# A nanobody against a Brevundimonas DUF2293 protein

The target is a DUF2293 domain-containing protein from Brevundimonas.

Target sequence: MARRRKRKRSTFSEVEVREHISRHHQTCPAEFADAYALRIASRTWDPPTTLGHAVGLTIQNDVRHRFTDYDRLLRVPGLTRDEARLIVAGDVRSITRRWEEAG

Starting nanobody, numbered sequentially along the chain: QVQLQESGGGLVQAGGSLRLSCATSTHAISFYSMAWFRQAPGKEREFVAVLRNVDDKTDYANSVKNRFTISRDNAKNTVYLQMNSLKPEDTAVYYCAAKTGVLTLRDPDDYDNWGQGTQVTVSS

Every structure and outcome here is a computed prediction, and no affinity has been measured.

## CDR2 and CDR3 around the target's Phe67

The first mutant is V54T+D55Y+V102F+D110E. The binder's Val54 rests against target Asp91, and the Val102 backbone hydrogen-bonds to target Asp69. Asp55 and Asp110 only graze the target's Arg98 and Arg72, respectively. A quick pass predicts that this set hurts binding, so the starting design stays. No reliable complex emerges, and the blame can't be assigned to any one mutation.

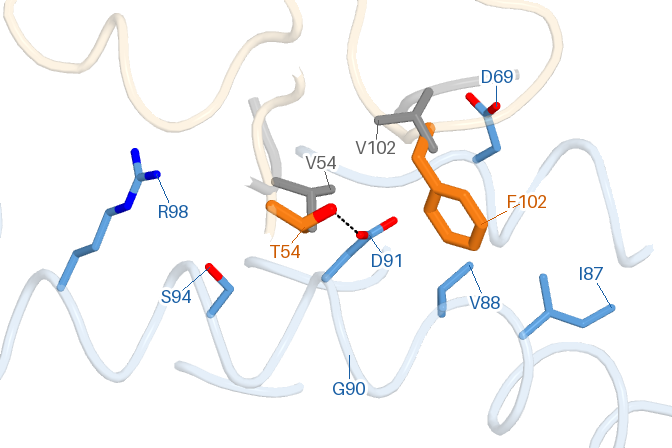
V54T and V102F near target Asp69, Asp91 and Arg98, with old side chains in gray, new ones in orange and target residues in blue. In every panel, a dashed line is a polar contact in that particular model; the text follows the consensus of the predictions, so the two can differ.

N53I changes a CDR2 asparagine that hydrogen-bonds to the backbone of target Phe67, while its own backbone bonds to target Arg98. After N53I, the binder is predicted to hold on more loosely than the starting design, and its placement is uncertain. Isoleucine has no side-chain amide, so it probably leaves the Phe67 backbone without a partner.

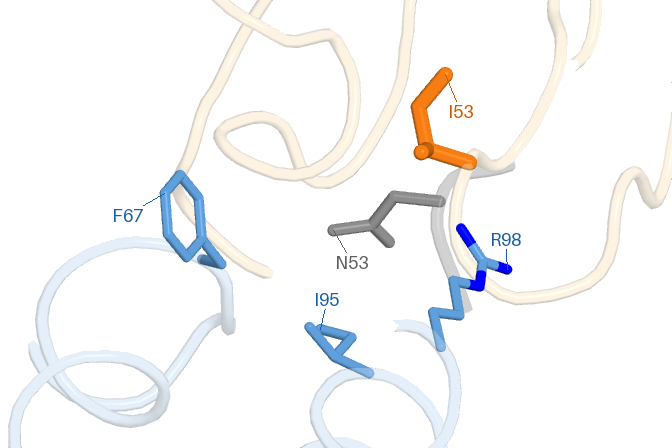
N53I laid onto the earlier pose, beside target Phe67, Ile95 and Arg98.

G101R changes a CDR3 glycine that pairs backbone to backbone with target Phe67. This mutant shows poorer predicted binding and is dropped. It has no dependable pose to inspect, but such a close approach may leave little room for a side chain as long as arginine's.

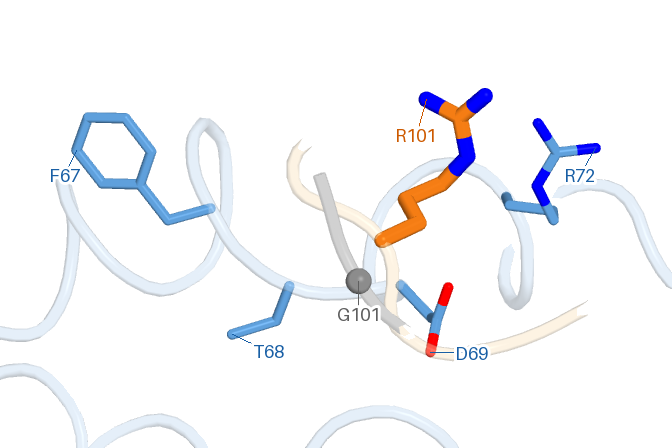
G101R laid onto the earlier pose, near target Phe67, Thr68, Asp69 and Arg72.

V54I adds a carbon to the binder valine that lies against target Asp91. In the model this seems to help binding, and the mutant becomes the best design so far. Ile54 keeps that contact, reaches target Ile95 and forms a backbone hydrogen bond to target Arg98, though the binder's Ser30 stops packing against that arginine. The extra hydrophobic reach toward Ile95 likely explains the gain.

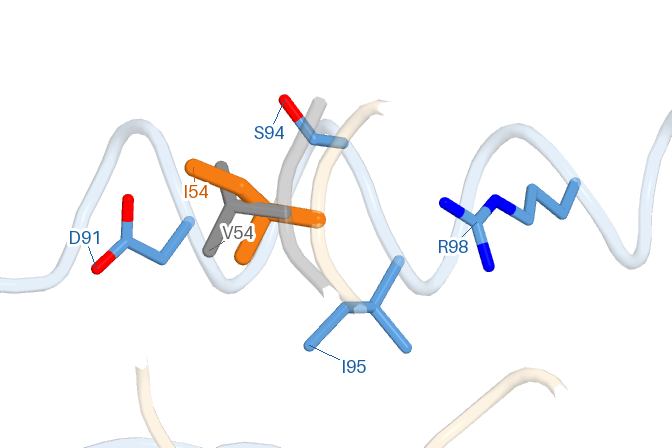
V54I beside target Asp91, Ser94, Ile95 and Arg98.

L103I swaps a CDR3 leucine for its isomer. Leu103 sits against target Asp69 and hydrogen-bonds to it through the backbone. After the swap, the modelled grip is far looser than that of the best design so far, with no trustworthy pose. Isoleucine branches closer to the backbone, which might strain the loop, but the contacts don't explain a loss this large.

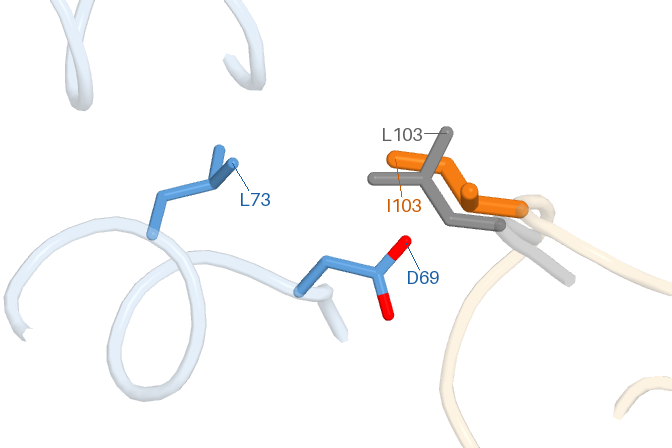
L103I near target Asp69 and Leu73.

## CDR1 and its neighboring loops

A28H enlarges a CDR1 alanine that touches target Phe32. The mutant shows poorer predicted binding and is set aside. Yet His28 keeps the Phe32 contact, adds target Pro29 and hydrogen-bonds to target Glu31. The binder's framework Arg72 also no longer sits near the like charge of target Arg98. None of this explains the decline: a richer set of contacts doesn't guarantee a better design.

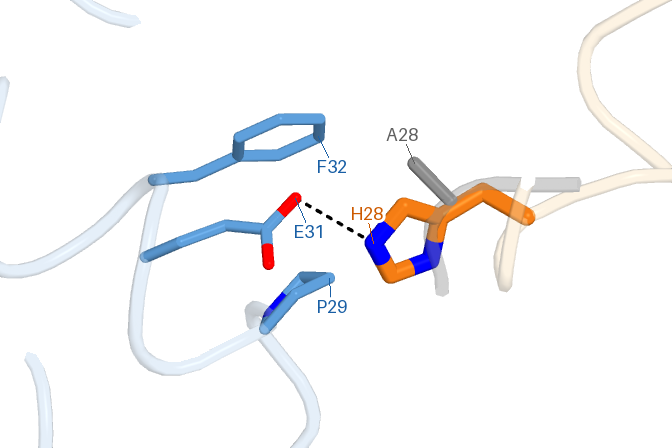
A28H beside target Pro29, Glu31 and Phe32.

H27N+D56E+K99Y+V102H spans all three loops. The binder's His27 brushes target Pro29 and Glu31, and Asp56 forms a salt bridge with target Arg98. Lys99 sits near the like-charged target Arg72, and the Val102 backbone bonds to target Asp69. A quick pass predicts severe harm to binding, so none of these mutations is kept. Removing a likely charge repulsion isn't enough to rescue the set, and without a credible pose the cause stays open.

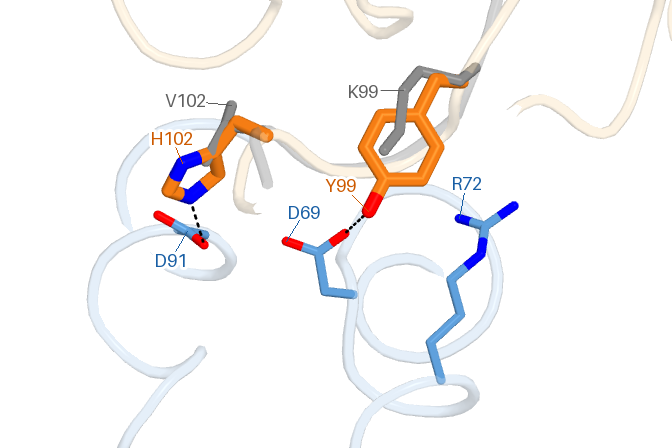
K99Y and V102H near target Asp69, Arg72 and Asp91.

Y32L replaces the binder tyrosine that lies against target Phe67. With leucine there, the binder is expected to hold on far more loosely than the best design so far, and the model can't place it with confidence. Leucine is hydrophobic too, but it is shorter and lacks a flat ring, so the aromatic pairing probably matters.

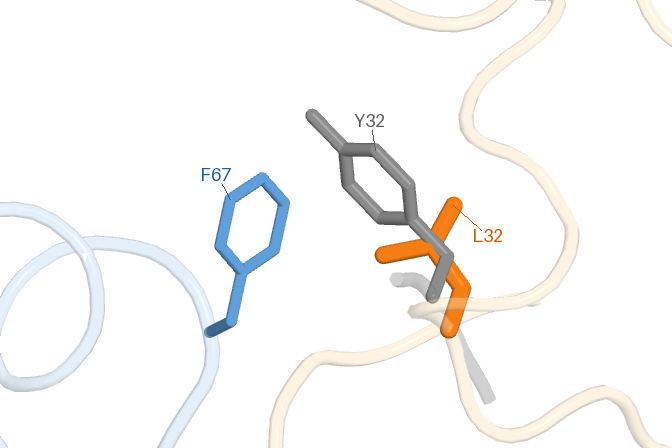
Y32L next to target Phe67.

S30Y puts a large ring on a binder residue whose backbone hydrogen-bonds to target Arg98. The mutant shows poorer computed binding and is not kept. No convincing pose results, though a bulky, rigid ring may be hard to fit beside the target's Arg98 and Trp99.

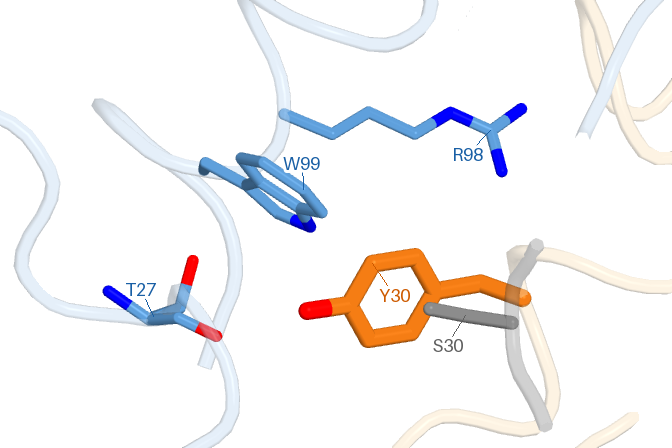
S30Y near target Thr27, Arg98 and Trp99.

## CDR3 and the charged target residues

T100G removes a binder side chain altogether. In the best design so far, Thr100 contacts target Arg66 and Phe67 and hydrogen-bonds to target Arg72. Removing it seems to help predicted binding, and the mutation is carried forward.

Gly100 only skims the target from Arg66 to Asp69, but the interface rearranges around it. The binder's Thr104 gains a hydrogen bond and Asp110 a salt bridge, both to target Arg72, and Thr26 bonds to target Glu31. The backbones of Ser30 and Asn53 lose their bonds to target Arg98, and the framework arginine is no longer close to it. Glycine's small size and flexibility probably let CDR3 settle into a better fit.

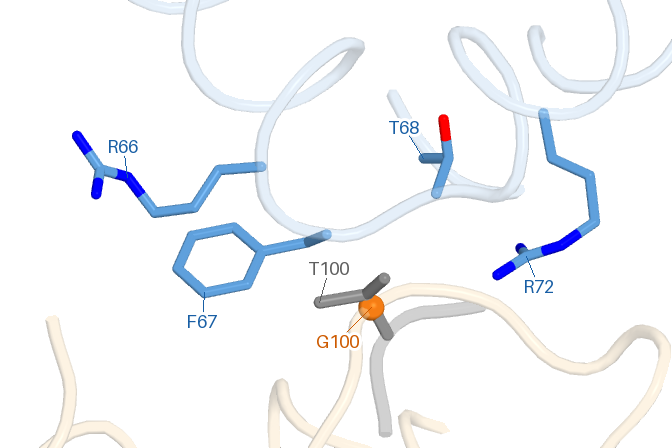
T100G beside target Arg66, Phe67, Thr68 and Arg72.

Next is S30E+V102Y. The binder's Ser30 now has only a faint contact with target Arg98, while Val102 still bonds to target Asp69 through its backbone. After these mutations, the binder is predicted to hold on more tightly than the best design so far, and both are kept.

Glu30 forms a salt bridge with Arg98, a natural match of charges. Tyr102 keeps the backbone bond and also leans on and hydrogen-bonds to target Asp91, which the binder's Ile54 stops packing against. Either mutation, or both, could account for the gain.

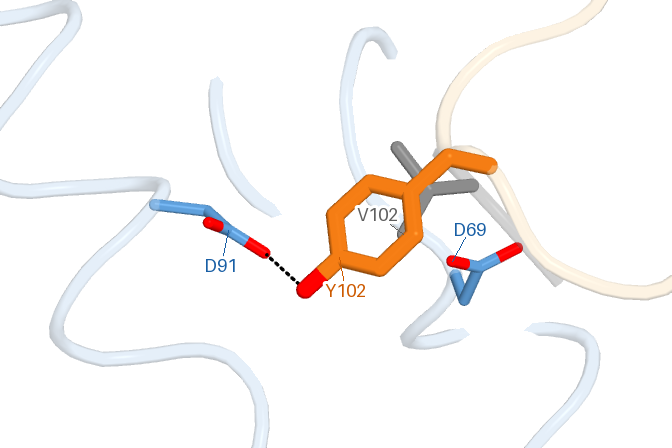
V102Y with target Asp69 and Asp91.

## The target's aromatic patch and the backbone contacts beside it

H27P+F31P+Y102V+D110E puts two prolines in CDR1 and returns position 102 to valine. Beforehand, the binder's His27 touches target Glu31 and bonds to it through the backbone, and Phe31 lies against target Phe67, Ile95, Arg98 and Trp99. Tyr102 engages target Asp69 and Asp91, and Asp110 pairs with target Arg72. The mutant shows better predicted binding and becomes the best design so far.

Pro27 now rests on target Phe32, and Pro31 nestles against target Phe32, Phe67 and Trp99. Val102 keeps the Asp69 bond, and Glu110 keeps the salt bridge. New hydrogen bonds join the Ala28 backbone to target Glu31 and Glu30 to target Trp99, and the Asn53 backbone regains target Arg98. Prolines stiffen loops and sit well against aromatic rings, which may help here, but no mutation can be credited alone. Tyr102's contacts with Asp91 appear dispensable in this setting.

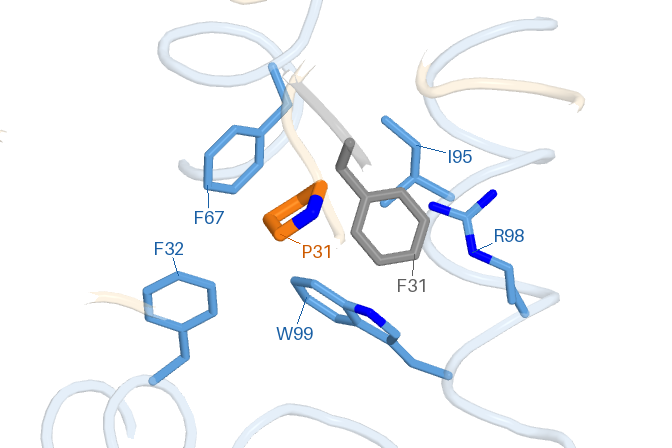
F31P among target Phe32, Phe67, Ile95, Arg98 and Trp99.

T26S+N53Q+G100L+G101Q changes two binder residues that hydrogen-bond to the target's Phe67 backbone, Asn53 and Gly101. Thr26 only brushes target Glu31, and Gly100 skims target Arg66 through Asp69. A quick pass predicts a heavy loss of binding, and the set is discarded. There is no reliable pose. Crowding near Phe67 would fit the earlier results at positions 53, 100 and 101, but these effects can't be separated.

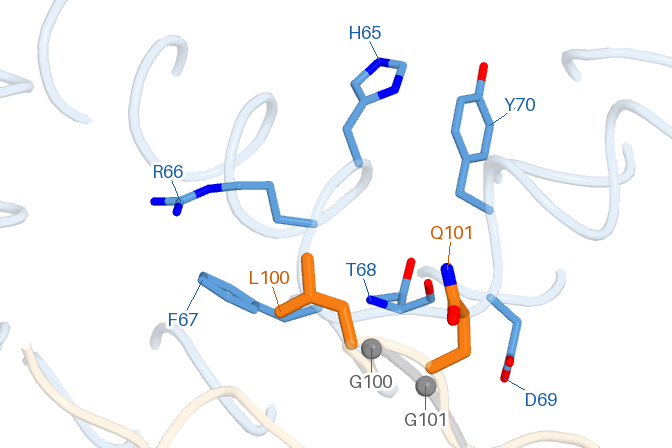
G100L and G101Q laid onto the earlier pose, beside target Arg66, Phe67, Thr68 and Asp69.

P31N+L103I alters the binder proline that touches target Phe32, Phe67 and Trp99, along with the leucine at target Asp69. The binder is now expected to hold on far more loosely than the best design so far, so neither mutation stays.

Asn31 still touches Phe67 and Trp99 and hydrogen-bonds to Trp99 and target Arg98, and the binder's Glu30 gains contacts with Arg98 too. But binder positions 27, 28 and 31 all come off Phe32, and Ala28 loses its bond to target Glu31. That suggests CDR1 has slipped. Still, although Ile103 keeps the leucine's contacts here, L103I was very costly on its own, so P31N can't take all the blame.

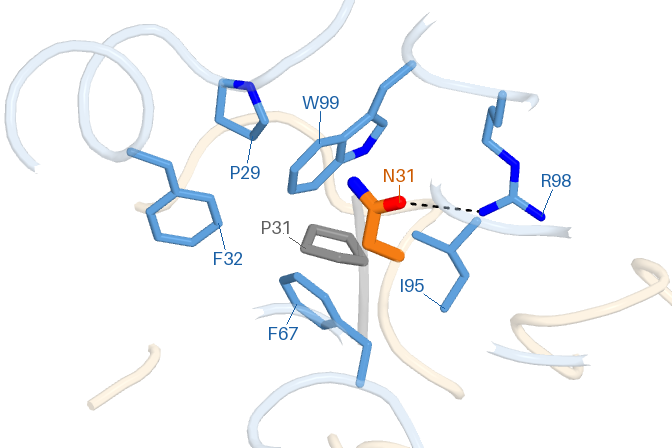
P31N near target Phe32, Phe67, Arg98 and Trp99.

G100V gives a side chain back to the binder glycine that skims target Arg66 through Asp69. The mutant shows far poorer predicted binding and no dependable pose, so glycine stays. Valine is shaped like the original threonine but can't form its side-chain hydrogen bond. It probably restores the bulk without the compensation.

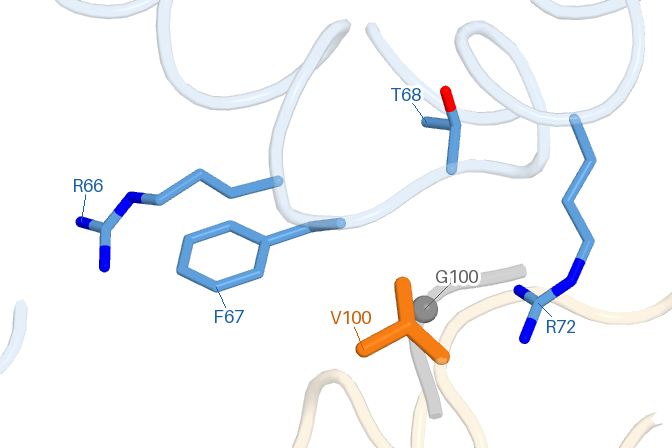
G100V beside target Arg66, Phe67, Thr68 and Arg72.

E30Q+L103A removes a charge and trims a side chain. The binder's Glu30 forms a salt bridge with target Arg98 and a hydrogen bond with target Trp99, while Leu103 lies against target Asp69. In the model this pair seems to hurt binding, and it is not kept.

Gln30 hardly reaches either partner, and Ala103 keeps only the backbone bond. The binder's Asp56 and the Ile54 backbone pick up Arg98. However, Ala28 leaves target Phe32, and the salt bridges from Lys99 to target Asp69 and from Glu110 to target Arg72 disappear. Both the lost charge and the lost packing may contribute.

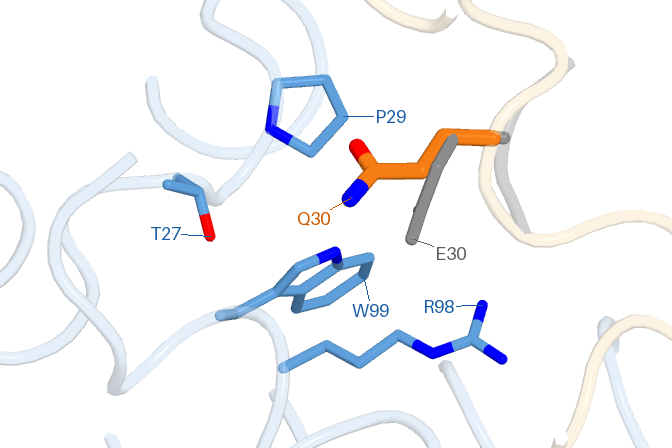
E30Q near target Pro29, Arg98 and Trp99.

## What this target wants

The best design overall comes from the H27P+F31P+Y102V+D110E step, and it differs from the start by H27P+S30E+F31P+V54I+T100G+D110E. It is predicted to bind far better than the starting nanobody, with a confidently modelled interface.

Final sequence: QVQLQESGGGLVQAGGSLRLSCATSTPAIEPYSMAWFRQAPGKEREFVAVLRNIDDKTDYANSVKNRFTISRDNAKNTVYLQMNSLKPEDTAVYYCAAKGGVLTLRDPDEYDNWGQGTQVTVSS

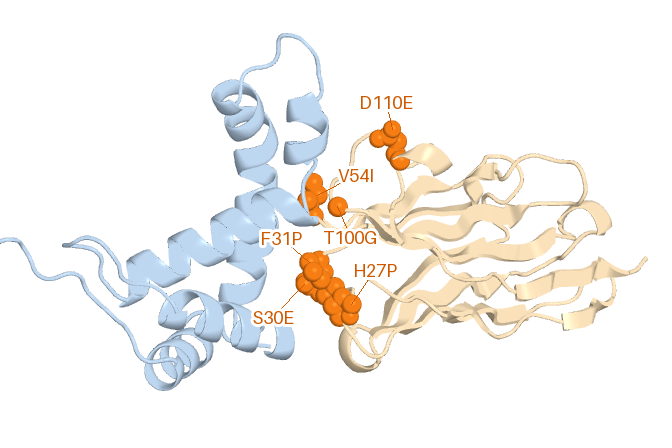
The whole final complex, with the target in pale blue, the binder in pale orange and the side chains that differ from the start as orange spheres.

The predictions favor a binder built around the target's Phe67. Binder Tyr32 supplies an aromatic ring against it, while the Asn53 amide and the Gly101 backbone hydrogen-bond to its backbone. Glycine is preferred at position 100 too. The backbones of Val102 and Leu103 hold target Asp69, and isoleucine at 54 reaches target Ile95.

In CDR1, the favored design covers the target's Phe32 and Trp99 with the compact side chains of Pro27, Ala28 and Pro31. It also matches charges, pairing binder Glu30 with target Arg98, Lys99 with target Asp69 and Glu110 with target Arg72. The prolines and glutamates arrived in combinations, so their individual worth is less certain.

The predictions argue against bulk at binder positions 100 and 101, rings at 28 or 30, losing the ring at 32 or the amide at 53, and even the modest swap to isoleucine at 103.